The target is large ribosomal subunit protein uL23: MENRDIIKRPVITERSSEQMAQDKYTFDVDTRANKTQIKIAIEDIFNVKVDKVNVMNYKAKKKRVGRYNGYTNKRRKAIVTLKEGSIDFFN

The starting binder is a nanobody, numbered sequentially along its chain: EVQLVESGGGLVQPGGSLRLSCAASGFPIRYYYMSWVRQAPGKGLEWIGEIFNAGLIYYNPSLKSLVTISRDNSKNTLYLQMNSLRAEDTATYYCTAEPMIESPDGVNPIYWGQGTTVTVSS

Structure prediction before any mutation:
């Protein structure tokens, strides 16, 4: 599973935007991804160093099933805390 | 008001290449998930791919080798480069935009252009 298959879209809300000031970034991730895979993927994609990864699972609802062939309807989010670097979602 | 206008469609021979453009107005595309979607005559919608922040690009795996998505934030324009075109690539191609910042109620609008038609035929 390639790194781009692990990290989907950033999750950008008022709350997650506030957390960026504390080097915390929230992503939708592949439902099968573990913390180590997420850390490696984020470090490779964004050229940063990750301190920790917290993951959360959400009850699935069918949306955009055909957008990511091979993904389930379940959602998995990760809050990634950086120790080096930053991520600019709007550049 | 939000507008997406696709252009660059037309008739092309098999094996040929074509570059589609999507000019956006009313919003800066850098704050949006920008996508390409196509619909062949008599078929359903087929997602091609999307591009967003930091130049991250996600493709439909079945089309990954045939297409390249890019954007120019300064021209507020999304592009689709298609190579080695085949008859099955005949379709209307649509540009879409979805805000990256989620609304408080979780229901974000998705804006669609009117499409540009690509015909691959001898």
């Amino acid at each position: 599973m390639e790194n781009r298959d692990i990290i989907k879209r950033p999750v950008i809300t008022e709350r997650s935007s506030e957390q960026m000031a504390q080097d915390k970034y929230t992503f939708d991730v592949d439902t099968r991804a573990n913390k180590t895979q997420i850390k490696i993927a984020i470090e490779d994609i964004f050229n940063v160093k990750v301190d920790k990864v917290n993951v959360m699972n959400y009850k699935a609802k069918k949306k955009r099933v055909g957008r990511y062939n091979g993904y389930t309807n379940k959602r998995r989010k990760a809050i990634v805390t950086l120790k080096e670097g930053s991520i600019d979602f709007f550049n | 008001e939000v507008q997406l206008v696709e252009s660059g469609g037309g008739l092309v021979q098999p094996g040929g290449s074509l570059r589609l453009s999507c000019a956006a107005s009313g919003f800066p595309i850098r704050y949006y998930y920008m996508s390409w979607v196509r619909q062949a005559p008599g078929k359903g919608l087929e997602w091609i791919g999307e591009i967003f922040n930091a130049g991250l690009i996600y493709y439909n795996p079945s089309l990954k080798s045939l297409v390249t998505i890019s954007r120019d934030n300064s021209k507020n324009t999304l592009y689709l480069q298609m190579n080695s075109l085949r008859a099955e690539d005949t379709a209307t191609y649509y540009c879409t935009a979805e805000p990256m910042i989620e609304s408080p109620d979780g229901v974000n609008p998705i804006y669609w252009g009117q499409g540009t038609t690509v015909t691959v035929s001898s």

Every structure and outcome here comes from computation, and none from a measurement.

The Y31N/A54P mutant is dropped, as it is predicted to bind far worse than the start. The binder's Y31, in CDR1, rests against target F90, while A54 in CDR2 only grazes target N91. Asparagine gives up an aromatic ring and proline restricts the backbone. Either could hurt, but the mutant cannot be placed reliably on the target, so the cause stays open.

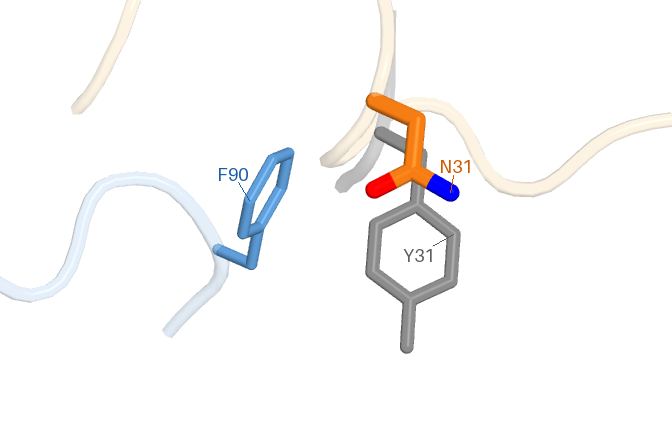
Y31N beside target F90, with the old side chain in gray, the new one in orange and the target in blue. Throughout, dashed lines are the polar contacts of just the one model drawn; the description keeps to bonds found in a majority of the models.

With E102N, the binder's predicted hold on the target is looser. E102, in CDR3, forms a backbone-to-backbone hydrogen bond with target I12 and leans on T13. Asparagine could in principle make the same bond, so these contacts do not explain the loss, and there is no dependable structure of the mutant complex to consult.

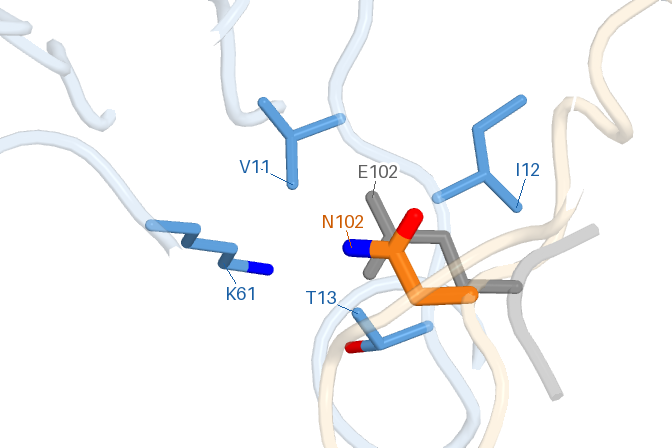
E102N with target V11, I12, T13 and K61.

Swapping in N53S/G55A is expected to leave a weaker binder, so the start remains the working design. Both positions are in CDR2, where N53 touches target F89 and G55 has no consistent partner. The mutant's placement is uncertain, and the shorter side chain at 53 cannot be judged apart from the added methyl at 55.

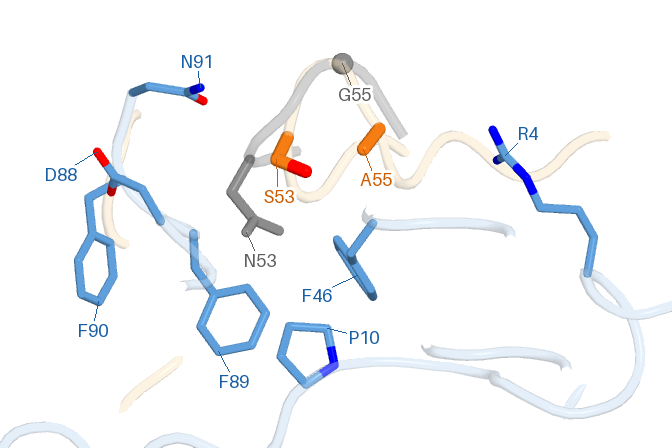
N53S/G55A among target residues including R4, F46, D88 and F89.

The predicted affinity with Y33F exceeds that of the start, and this mutant becomes the working design. In CDR1, Y33 lies against target R9 and hydrogen-bonds to the backbone of P10. Phenylalanine gives up that bond but packs against both R9 and P10. A hydroxyl must shed water to enter an interface, and here the bond it makes may not repay that cost.

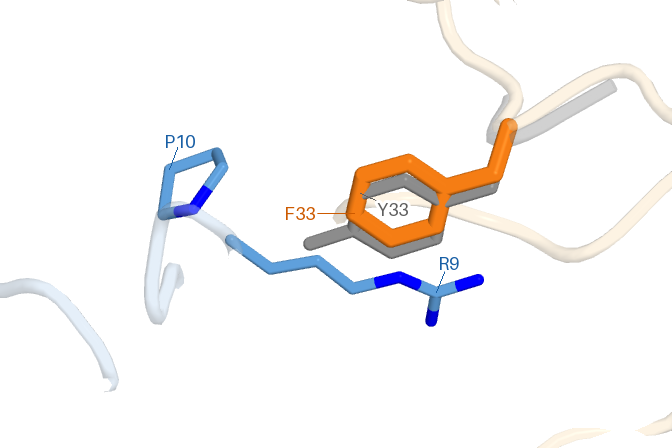
Y33F next to target R9 and P10.

The N53A/G55A mutant is a keeper, predicted to bind better, and both mutations join Y33F. In the working design, N53 touches target F89 and bonds to the backbone of D88; alanine keeps only the F89 contact. Position 55 loses a glancing touch with target R4, while the binder's framework R71 gains a hydrogen bond to the backbone of target N91. Small nonpolar residues may help CDR2 settle, but neither mutation can take the credit alone. G55A also appears in the rejected N53S/G55A, on a different background.

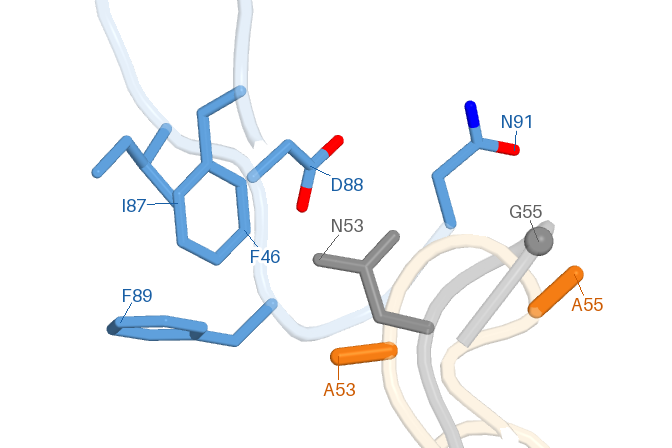
N53A/G55A with target F46, I87, D88, F89 and N91.

With F52W/Y58H, the modelled hold is tighter, and this CDR2 pair is carried forward too. Tryptophan keeps the contacts of F52 with target R9 and P10, reaches F89 and hydrogen-bonds to the backbone of K8. Y58 lies against target R4 and bonds to the I7 backbone, whereas histidine bonds to the backbones of both and rests on K8. Elsewhere, binder L56 picks up target I7, and binder K64 comes near the similarly charged target R4. Rings with hydrogen-bonding nitrogens seem to suit this exposed backbone, though their separate shares are unknown.

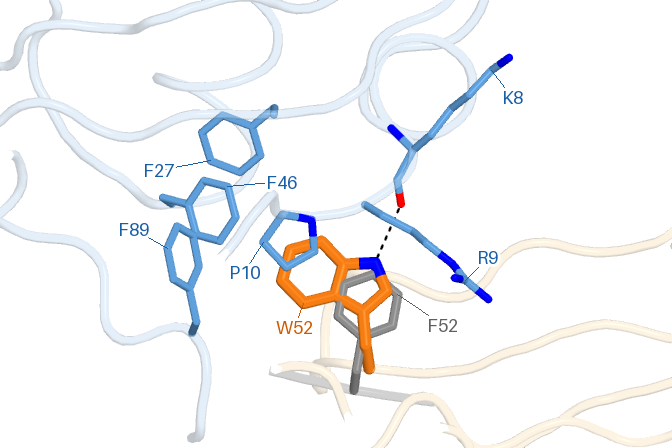
F52W among target K8, R9, P10, F27, F46 and F89.

Swapping in R30Q/E50D is predicted to weaken binding, so the working design stands. In CDR1, position 30 goes from brushing target F90 to bonding with its backbone. In CDR2, however, the salt bridge from E50 to target R9 disappears. Aspartate has the same charge but is one carbon shorter, and the lost reach plausibly outweighs the new bond.

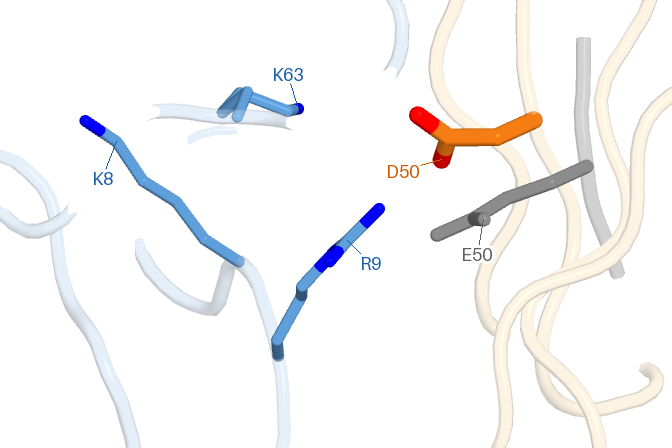
E50D with target K8, R9 and K63.

The computed affinity of W52V/M100R trails that of the working design by a wide margin. Valine still touches target R9 and P10 but loses F89 and the bond to the K8 backbone. In CDR3, M100 nestles against target I12, F89 and F90; arginine also loses F89 and brings a charge to a nonpolar patch. The binder shifts, gaining contacts through R30 and A55 while its L56 leaves target F46 and its H58 loses the bond to target R4. Either mutation could be responsible.

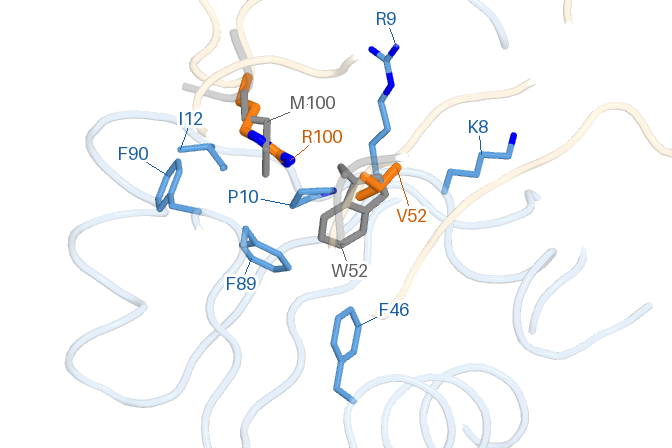
W52V/M100R with target residues including R9, P10, I12, F89 and F90.

The R30L/L56D mutant is discarded, with far worse predicted binding. R30 only skims target F90, but L56 in CDR2 sits against the hydrophobic target residues I7, I45 and F46. Burying a carboxylate there should be costly, which makes L56D the likelier culprit. That remains an inference, since the mutations come together and no trustworthy binding arrangement emerges.

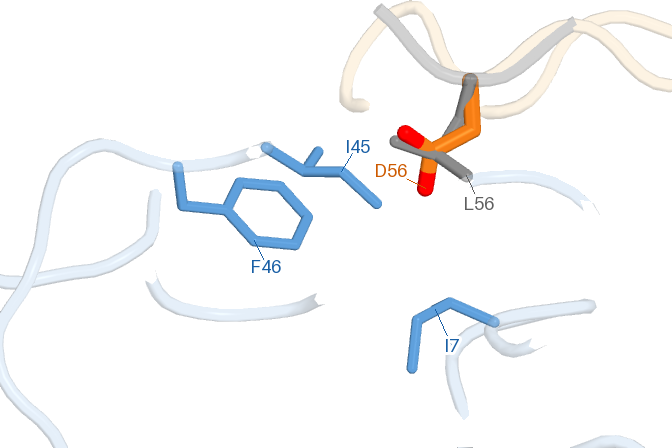
L56D, with the mutant laid onto the earlier design's pose, beside target I7, I45 and F46.

With F33Y/H58N, the predicted grip is far looser. Tyrosine restores the hydrogen bond to the backbone of target P10, undoing a mutation that helps on its own. Asparagine at 58 bonds to the backbone of target K8, but gives up histidine's packing there and its bonds to R4 and I7. Both changes may contribute.

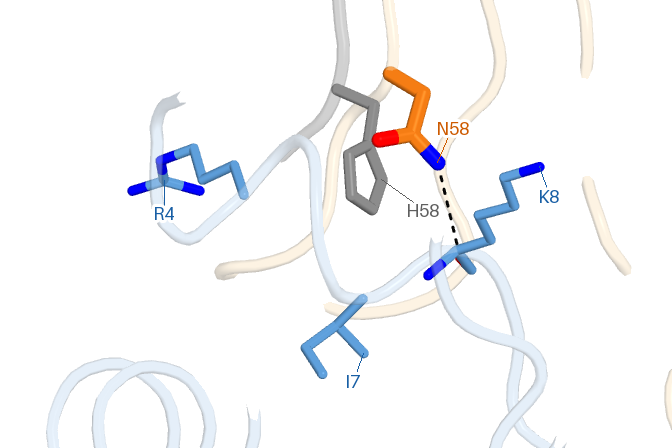
H58N beside target R4, I7 and K8.

Swapping in E50Q/M100V is expected to leave a much weaker binder. Glutamine has the length of glutamate without its charge, and the salt bridge to target R9 is lost. The short, branched valine keeps target I12 and F90 but misses F89, and binder L56 trades target F46 for R4. Losing either the charge pair or the nonpolar packing could account for the fall.

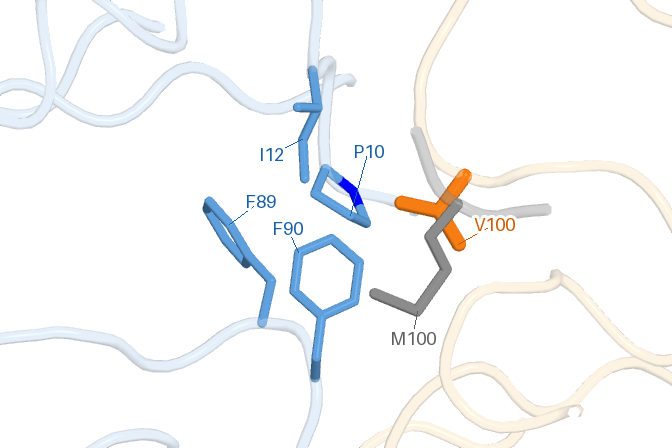
M100V with target P10, I12, F89 and F90.

The predicted affinity of A53R/E102R roughly equals that of the working design, which stays as it is. A53 by now only grazes target N91, whereas arginine lies along F46 and N91 and bonds to the D88 backbone. R102 keeps the backbone bond to target I12 and the contact with T13, and adds a salt bridge to D28, though it also nears the positive target R75. Repulsion and the cost of ordering long side chains may cancel the gains, or one mutation may offset the other.

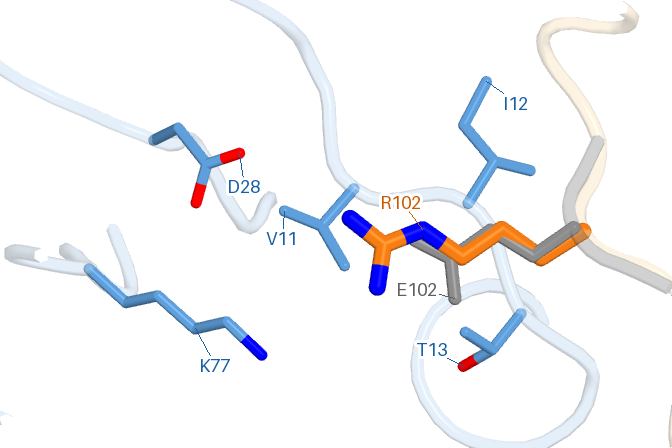
E102R with target V11, I12, T13, D28 and K77.

The E50K mutant is one to drop, predicted to bind far worse. Lysine replaces the negative partner of target R9 with a positive charge and finds no stable contact of its own. Binder L56 also loses target I7, and new contacts from binder R30 and I110 do not make up the difference. This single mutation supports what the E50D and E50Q pairs suggest: the position seems to need both the charge and the length of glutamate.

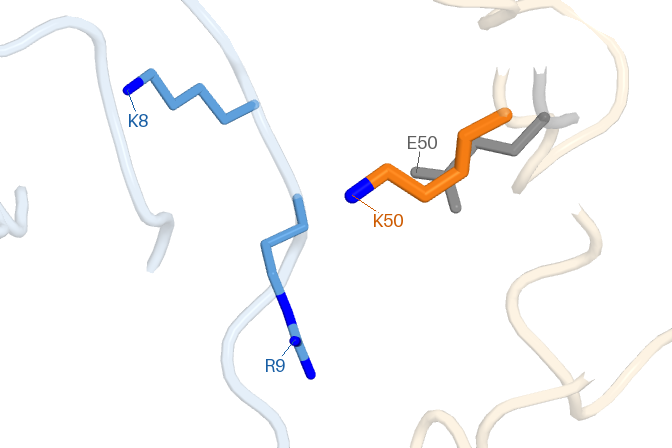
E50K near target K8 and R9.

With M100L, the modelled hold is much looser. Leucine is hydrophobic and close to methionine in size, and it still meets target I12 and F90. Like arginine and valine, though, it loses F89. Elsewhere, binder L56 slips off target I7 and binder I110 gains target V65. The slender, flexible and uncharged methionine probably fits this cluster in a way that branched or charged side chains cannot.

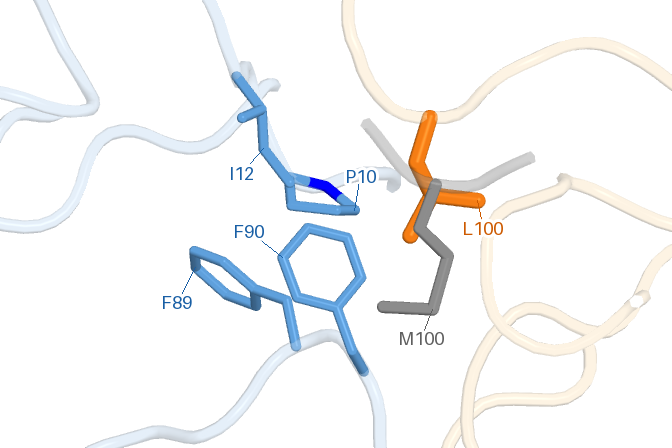
M100L among target P10, I12, F89 and F90.

Swapping in Y31N/W52M is predicted to weaken binding greatly. N31 still touches target F90, though without an aromatic face. M52 keeps target R9 and P10 but, like valine, loses F89 and the K8 backbone bond. The effects spread to CDR3, where M100 leaves target F89 and I101 leaves target F90, despite new contacts from binder R30, A55 and E102. One or both rings may help organize the packing around these phenylalanines.

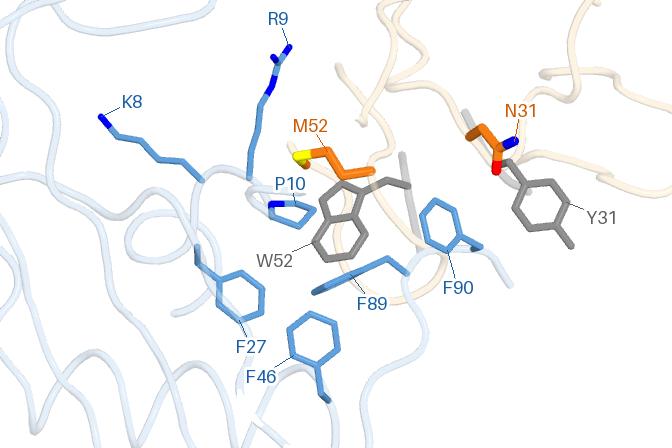
Y31N/W52M with target residues including K8, R9, P10, F89 and F90.

The computed affinity of I101M/E102D falls below that of the working design. In CDR3, I101 touches target I12 and F90, and methionine retains only I12. Aspartate preserves the contacts of E102 and adds a salt bridge to target K63, while binder W112 gains target R67. The lost F90 packing is a plausible cause, although I101M is not tested alone.

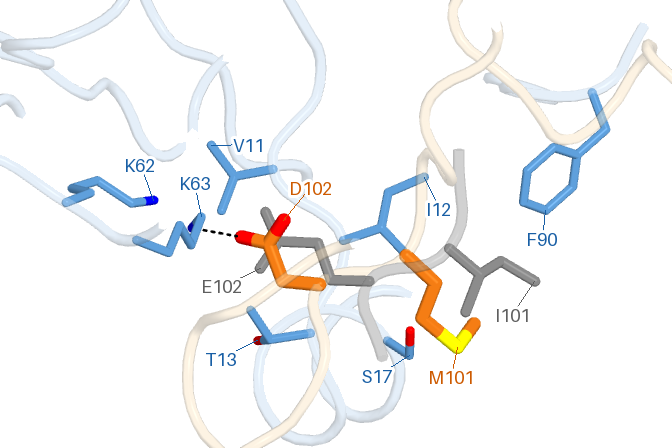
I101M/E102D with target residues including I12, T13, K63 and F90.

The E102A mutant brings no real gain or loss in predicted binding and is not adopted. Alanine gives up the contact with target T13 but keeps the backbone bond to I12. Together with the arginine result, this suggests that the backbone matters more here than the side chain, though it leaves the earlier loss with E102N unexplained.

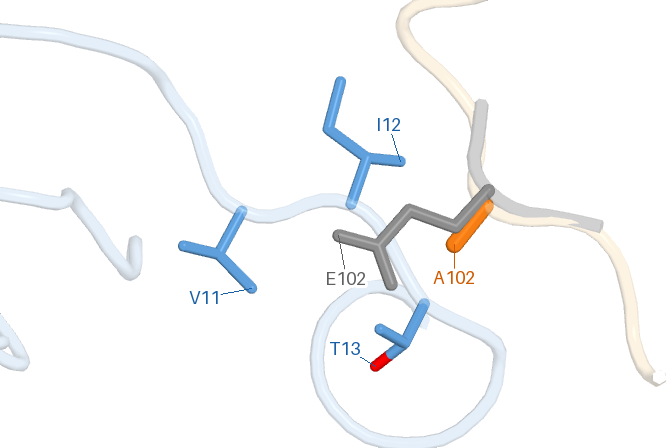
E102A beside target V11, I12 and T13.

The best design overall carries Y33F/F52W/N53A/G55A/Y58H. It is predicted to bind far better than the start, with a confidently modelled interface.

Its sequence is: EVQLVESGGGLVQPGGSLRLSCAASGFPIRYYFMSWVRQAPGKGLEWIGEIWAAALIHYNPSLKSLVTISRDNSKNTLYLQMNSLRAEDTATYYCTAEPMIESPDGVNPIYWGQGTTVTVSS

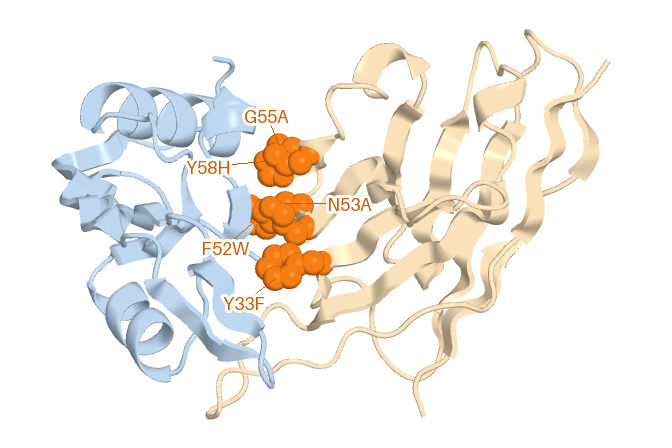
The final complex, with the target in pale blue, the binder in pale orange and the side chains that differ from the start as orange spheres.

The predictions favor a binder that follows the target's backbone from R4 to I12 and covers the hydrophobic residues beside it. Around target R9 and P10, they prefer phenylalanine to tyrosine at binder position 33, and glutamate at 50, which joins binder E98 in pairing with R9. Tryptophan at 52 and histidine at 58, favored as a pair, combine ring packing with hydrogen bonds to the target's backbone. Alanines at 53 and 55 are likewise favored together.

Target I12, F89 and F90 call for nonpolar partners: most clearly methionine at binder position 100, with Y31 and I101 supported only by paired mutations. The same caution applies to binder L56, which covers target I7, I45 and F46. Binder position 102 bonds through its backbone and accepts alanine, though not every replacement is harmless.

The predictions argue against shortening, neutralizing or reversing the charge of binder E50, putting branched or charged residues at 100, placing a charge at 56, or removing the rings at 31, 52 and 58. They also give little reason to chase extra salt bridges from position 102, since neither mutant that gains one by substitution there comes out ahead.